Q: The target is orotate phosphoribosyltransferase: MMDAEILERINRGIILRTGAYLTNDHFVLSSGRHAQEYVEKALATTEPAFTEGLGDVIAKHFAEEPIDLVLTTGYGASLLGHCVARAHPLRPRFIYAGKQRDESGVSYVALPRGFRQYFVGNPKVLIVEDIVTTGETVKELIKLVNSLGGTVVGIGTLWRRIRKVNFTFPFFTLVDREFPTYAPKNCPMCRRGIPINQEFLPEPGPQKSHRMKTGTN

The starting minibinder is: DDAEFFFDIFLIRLKLLFLKFKYQIKKVTSEDELKEVYKSFFKEFKEIYETFIYQYKKYSKEE

In silico complex, binder last:
């Protein structure tokens, strides 16, 4: 078996081949900070053979955990999470939550109709994410699972971008790499006159969702 | 390289298959179920091998 550092380099190389991991350029991140590297997570799952393989690696890491559900949010995480669930020896059910923002811009997650039934009986849940940055999405998924009476047994991801982000659960990432970012006034690429990559400019944030409060409890 | 990745995935898929088989055998209650578990195991093994051969050829750098 390859040691963990060699395996991490191979996984990063696969993500690079999908075009998701970009280097040697000048990017503006959604935070407004600049970087020489960028991860476009939507590109990481465009080739099914590689997505299936990356899912197999995550499933192997958790192969001896009693998992009833794999839970995700977001398109890329859901493609990956389906591959994980399909590969896991216990064939857990795959489900997803929708990611939304309230009127004040605070992020939250909600289940599609009918998915609450799968939390009867205190299921063991594996959370799968594509890119962990602040960990906010993972924290919301943990909160959701706990509120429904499930138990989180682990978190699996493609890439942890911010290493100081920690969880109290078993955590596995295919790539654990934090790359430097700079405030615009301190950006070495700006000082050198390197043009900003225009293809991966930050998109406008997701539109606030209107949420009906039922009050029927 | 890509060939190395798909060889590693092949080995991982075999380990996952053996674990699945192990769990299924623990639940068997009849000879008919046992026969079905063995049939499923060998069918999946063949599919894993054939997928590996296809992926190795497709993603190899050789001409």
């Amino acid at each position: 078996m390859m040691d963990a550092e060699i395996l991490e380099r191979i996984n990063r190389g696969i993500i690079l081949r999908t075009g998701a991991y970009l280097t040697n350029d000048h990017f503006v991140l959604s935070s407004g900070r600049h970087a020489q590297e960028y991860v476009e997570k939507a590109l990481a799952t465009t080739e099914p053979a590689f997505t299936e393989g990356l899912g197999d690696v995550i499933a192997k890491h958790f192969a001896e955990e009693p998992i009833d559900l794999v839970l995700t949010t977001g398109y890329g995480a859901s493609l990956l999470g389906h591959c994980v669930a399909r590969a896991h020896p216990l064939r857990p059910r795959f489900i997803y939550a929708g990611k939304q923002r309230d009127e004040s811009g605070v992020s939250y997650v909600a289940l599609p109709r009918g998915f609450r039934q799968y939390f009867v009986g205190n299921p063991k849940v594996l959370i799968v994410e594509d890119i962990v940055t602040t960990g906010e999405t993972v924290k919301e998924l943990i909160k959701l699972v706990n509120s429904l009476g499930g138990t989180v047994v682990g978190i699996g991801t493609l890439w942890r971008r911010i290493r100081k982000v920690n969880f109290t659960f078993p955590f596995f990432t295919l790539v654990d790499r934090e790359f430097p970012t700079y405030a615009p006034k301190n950006c070495p690429m700006c000082r050198r006159g390197i043009p900003i990559n225009q293809e991966f400019l930050p998109e406008p944030g997701p539109q606030k969702s209107h949420r009906m409060k039922t009050g029927t409890n | 390289d890509d060939a190395e990745f798909f060889f590693d995935i092949f080995l991982i898929r075999l380990k996952l298959l053996f674990l699945k088989f192990k769990y299924q055998i623990k639940k068997v209650t009849s000879e008919d179920e046992l026969k079905e578990v063995y049939k499923s195991f060998f069918k999946e093994f063949k599919e894993i091998y054939e997928t590996f051969i296809y992926q190795y050829k497709k993603y190899s750098k050789e001409e």

A: Every structure and effect described here comes from a computed prediction of the interface, not from measurement.

Q: What does D1N/K20R do to the binder?

A: The modelled interaction gets stronger, and this variant becomes the template. Binder position 1 only grazes target R17 either way. R20, like the lysine it replaces, rests against target P89 and R91, close to the latter's positive charge. These unchanged contacts do not explain the gain.

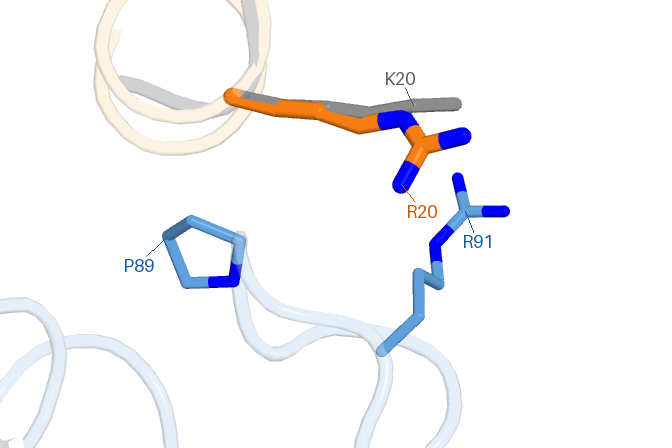
K20R beside target P89 and R91, with the old side chain gray, the new one orange and target residues blue. In every panel, a dashed line is a polar contact in that particular model; only those that persist from model to model count as bonds in the text.

Q: What about D2I/Y59H?

A: The predicted strength is about the same, so the template stays. Binder I2 still touches target R17 and F50 but gives up the salt bridge to R17. Binder H59 stays against target F50 without the tyrosine's hydrogen bond to E47. Both polar links may be dispensable, although the substitutions could offset each other.

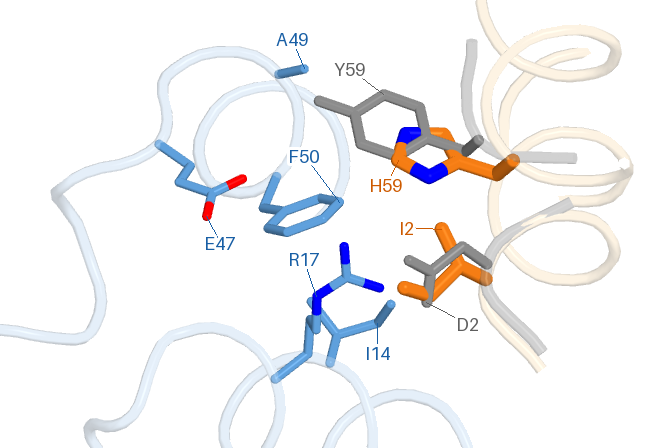
D2I and Y59H with target I14, R17, E47, A49 and F50.

Q: How does R20K/Y59F fare?

A: It weakens the modelled interaction and is dropped. Binder K20 keeps the arginine's neighbours, target P89 and R91. Lacking a hydroxyl, binder F59 loses the hydrogen bond to target E47 and simply lies against E47, A49 and F50. Either substitution could be responsible.

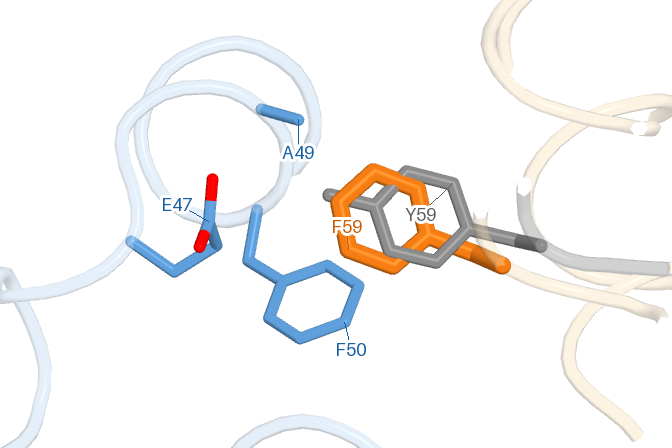
Y59F with target E47, A49 and F50.

Q: And F6S/L16M?

A: The modelled interaction gets much weaker, and neither is kept. Binder F6 covers target A49 and F50, whereas the small serine finds no lasting contact. Binder M16 retains target K60 and P89 but trades A59 and A87 for A63. Elsewhere, new salt bridges from binder D8 and R13 to target R9 and E52 do not compensate. Lost aromatic packing is a plausible cause, though the methionine may contribute.

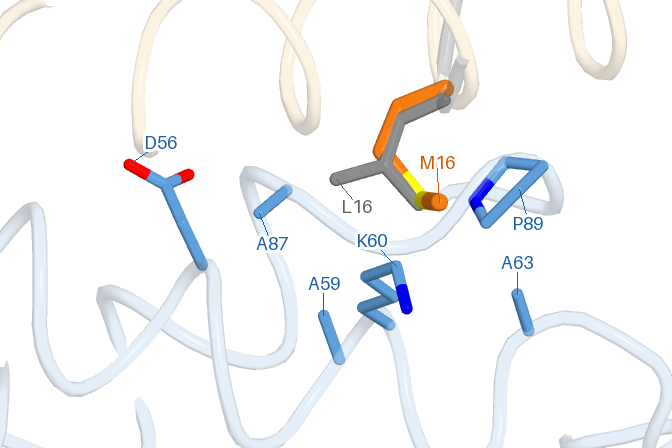
L16M among target A59, K60, A63, A87 and P89.

Q: What happens with F5M/R20L?

A: The result is a weaker modelled interaction, so the template stands. Binder F5 sits among target I10, I14, F50, G53 and L54. Methionine picks up G13 there but loses G53 and L54, suggesting that a ring fills this nonpolar site better. Binder L20 also loses target R91, keeping only P89.

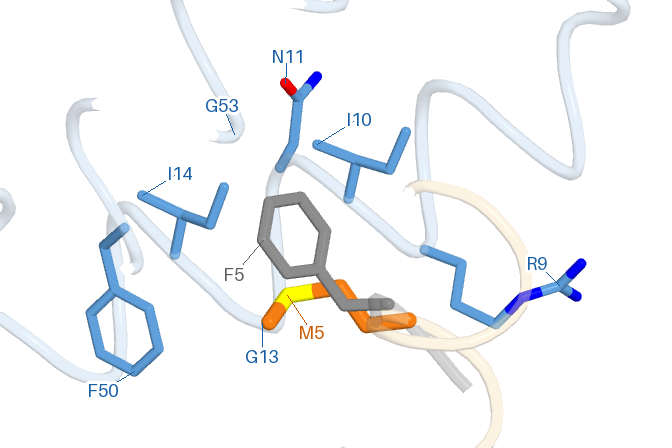
F5M with target I10, G13, I14, F50 and G53.

Q: What is the effect of R13S/L16H?

A: Predicted binding weakens sharply, and the variant is discarded. In the template, binder R13 forms a salt bridge with target D56, and L16 nestles against target A59, K60, A87 and P89. The variant cannot be placed reliably, so its contacts are unknown. Removing the charge pair and making the leucine site more polar could both hurt.

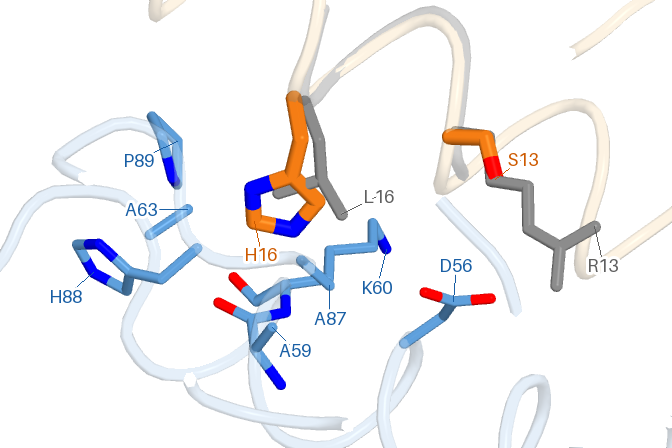
R13S and L16H laid onto the template's pose, with target D56, A59, K60, A87 and P89.

Q: How about D2V/D8Y?

A: This pair strengthens the modelled interaction and is carried forward. Binder V2 loses the salt bridge to target R17 but still touches R17 and F50, and adds I14. Binder Y8 meets target M2, as the aspartate does. Replacing two charges beside nonpolar target residues may help, even though binder F5 loses target F50 and binder Y59 loses its hydrogen bond.

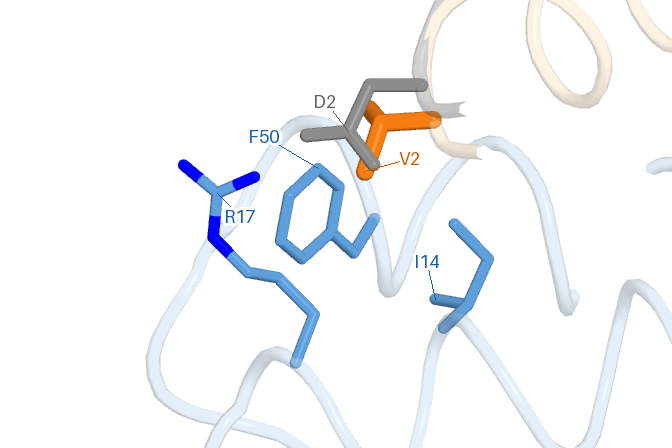
D2V with target I14, R17 and F50.

Q: What does I12W/R20I give?

A: A far weaker modelled interaction, so the template is unchanged. Binder I12 fits against target D56, V57 and K60, and R20 against target P89 and R91. No trustworthy arrangement emerges for the variant. Tryptophan may be too bulky against that target helix, but its effect cannot be separated from the loss of arginine.

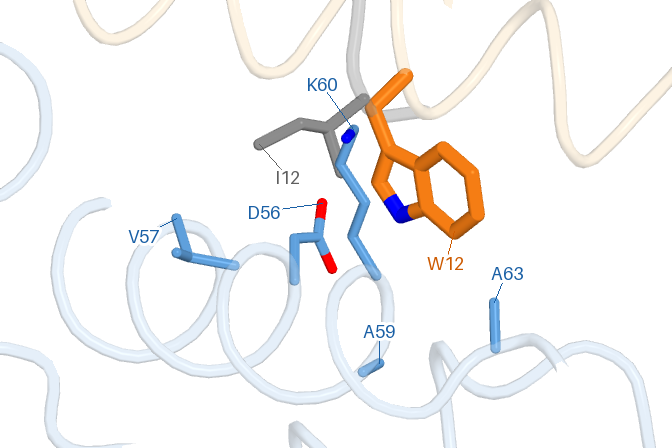
I12W with target D56, V57 and K60.

Q: And I9Q/I12H?

A: The modelled interaction weakens greatly, and both isoleucines stay. Binder Q9 keeps target G53 and turns a packing contact with D56 into a hydrogen bond. Binder H12 retains target D56, V57 and K60, while R13 gains a salt bridge to target E52. The contacts alone do not explain the drop; perhaps burying polar groups costs more in lost hydration than the new bonds repay.

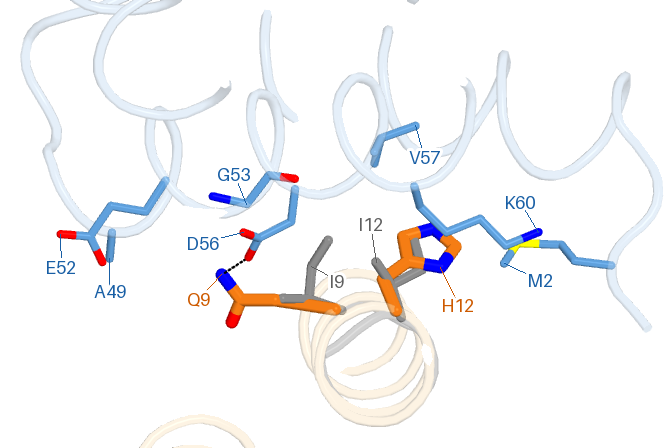
I9Q and I12H with target G53, D56, V57 and K60.

Q: What comes of V28A/F42I?

A: The modelled interaction is essentially unchanged, and the pair is not adopted. Binder position 28 lies in a loop and 42 in the second helix, and neither has a persistent target contact before or after.

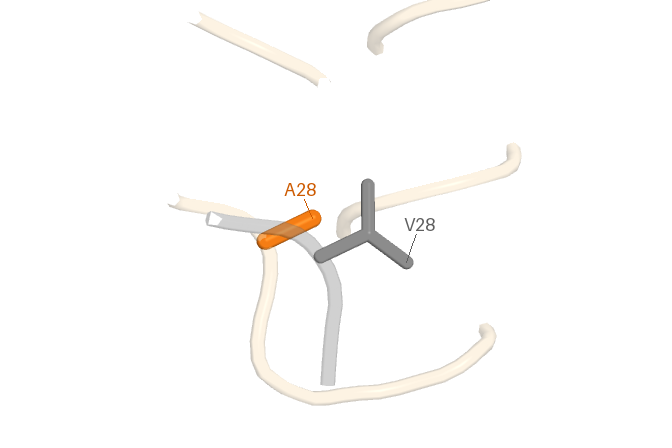
V28A, with no target residue near enough to draw.

Q: How does R13Y/R20Y compare with the template?

A: Its predicted binding is much weaker, so it is set aside. The template's arginines reach target D56, P89 and R91, but where the tyrosines would sit is uncertain because the complex is not reliably predicted. Tyrosine, like serine, cannot form the salt bridge to target D56, which may be part of the reason.

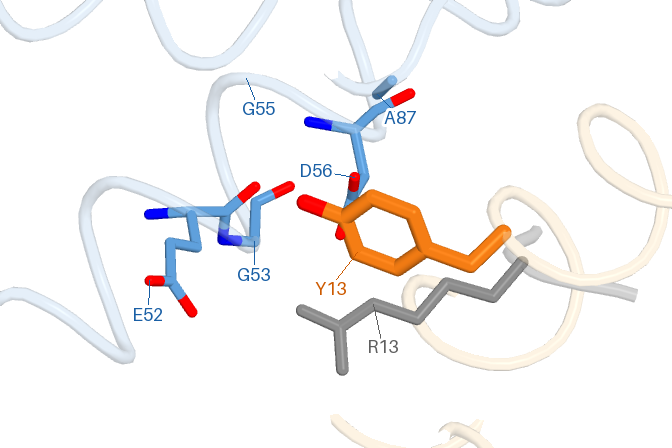
R13Y laid onto the template's pose, with target E52, G53 and D56.

Q: What about F5Y/Q55V?

A: The modelled interaction gets weaker, and the template holds. Binder Y5 hydrogen-bonds to the backbone of target F50 and L54, but binder V2 loses target I14 and R17. Binder V55 gives up only a faint contact with target A49. Accommodating the hydroxyl may disturb the packing nearby.

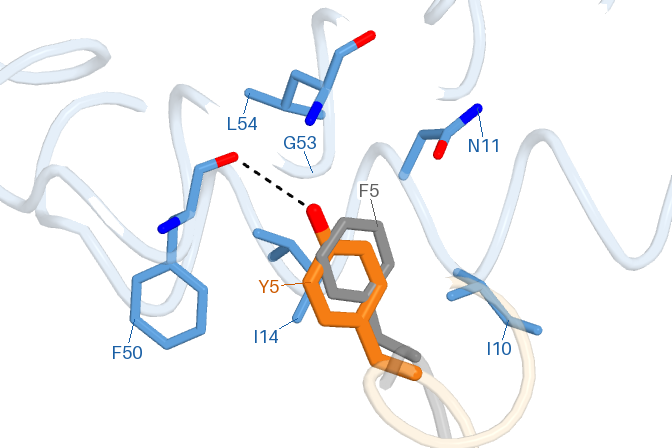
F5Y with target I10, I14, F50, G53 and L54.

Q: What does Y8V/L19T do?

A: It makes the modelled interaction stronger and becomes the template. Binder V8 keeps target M2 with a smaller side chain, and T19 keeps target P89 while losing A63. Binder L16 exchanges target A87 for D56, and binder K22 gains a salt bridge to target E64. Smaller side chains may let the helix settle more favorably, though neither substitution can be credited alone.

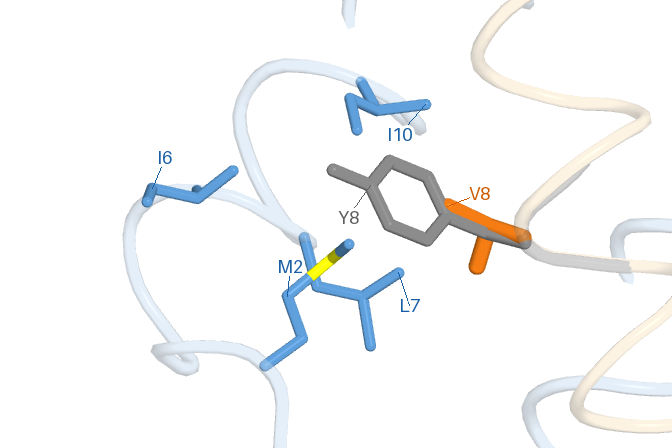
Y8V with target M2, I6, L7 and I10.

Q: What happens when R20K/Y59F is made on this template?

A: The modelled interaction weakens here too, and the pair is left out. Binder K20 stays near the charge of target R91 but no longer packs against it. Binder F59 adds target E47 and A49, while V2 loses target I14. This template already lacks the hydrogen bond from binder Y59, so losing that bond cannot explain both results.

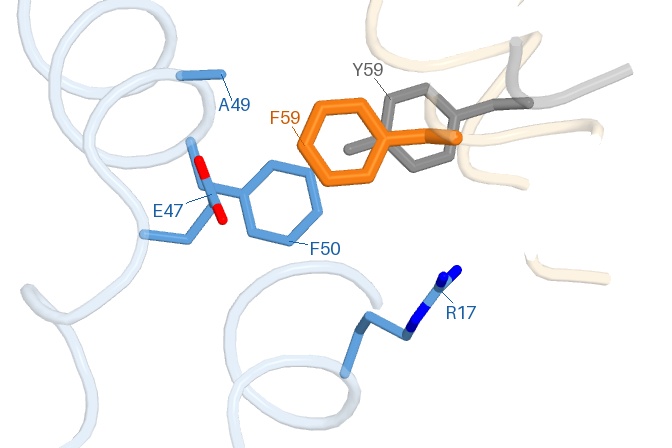
Y59F with target R17, E47, A49 and F50.

Q: And V8Y/Y59F?

A: Predicted binding is weaker, so the template remains. Binder position 8 moves from target M2 to L7 and V57. Binder F59 again spreads over target E47, A49 and F50, and V2 loses target I14 and F50. Every variant containing Y59F fares worse, which casts suspicion on it, although it never appears alone.

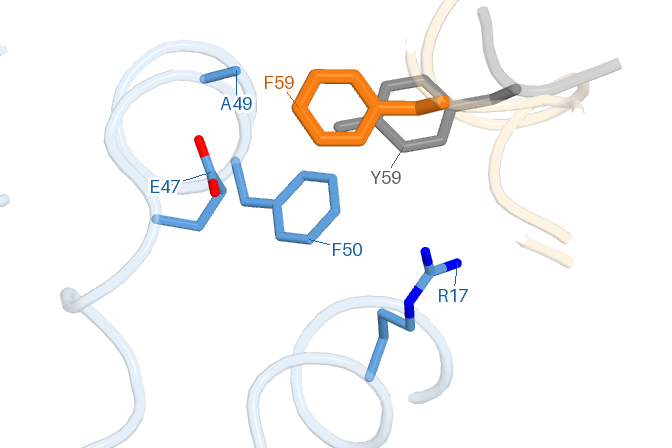
Y59F beside target R17, E47, A49 and F50.

Q: How does F5Y/R20V fare?

A: The modelled interaction becomes much weaker, and neither substitution is retained. Binder Y5 again bonds to the backbone of target F50 and L54, while V2 loses target I14. Binder V20 reaches target P89 but not R91. The drop exceeds that of F5Y/Q55V, hinting that the arginine matters, though the templates differ.

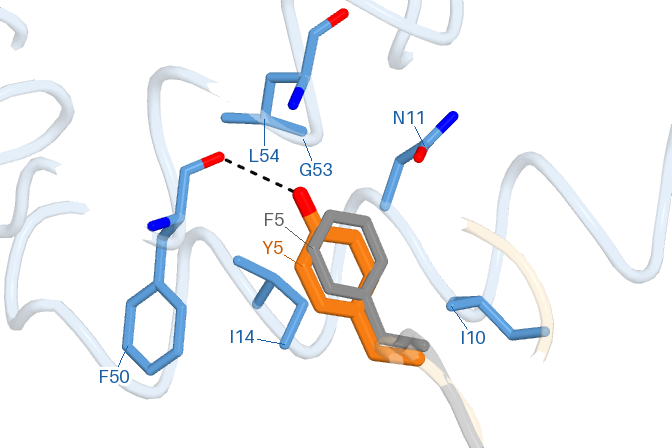
F5Y among target I10, I14, F50, G53 and L54.

Q: Which design is best overall?

A: The one carrying D1N/D2V/D8V/L19T/K20R, whose modelled interaction is far stronger than the starting design's, with a confidently predicted interface: NVAEFFFVIFLIRLKLLFTRFKYQIKKVTSEDELKEVYKSFFKEFKEIYETFIYQYKKYSKEE

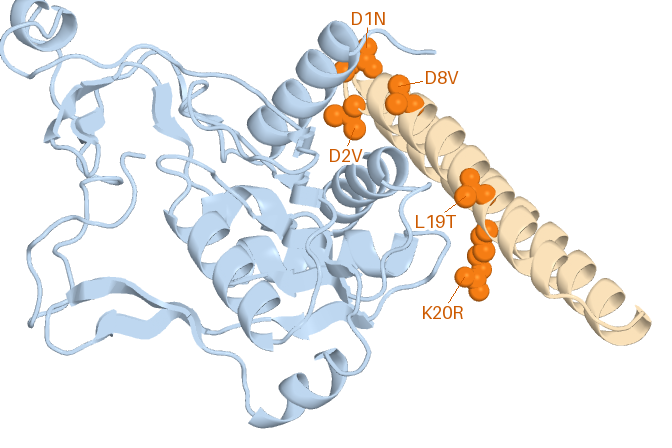
The final complex, with the target pale blue, the binder pale orange and side chains that differ from the start as orange spheres.

Q: What does this target want from a binder?

A: The predictions favor a helix with a largely nonpolar face, though the paired substitutions make each preference an inference. Binder F5 sits against target I10, I14, G53 and L54, and F6 covers target A49 and F50. Aliphatic I9, I12 and L16 follow the target helix from G53 to K60. Small branched side chains suit binder positions 2, 8 and 19.

Around that face, the predictions favor binder R13 paired with target D56, K22 paired with target E64, and Y59 on target F50. Arginine appears best at binder position 20, against target P89 and R91, despite the like charge.

They disfavor polar replacements at binder positions 6, 9, 12 and 16, tryptophan at 12, methionine or tyrosine at 5, and giving up R13 or R20. Extra hydrogen bonds appear to be a poor trade for well-fitted nonpolar packing.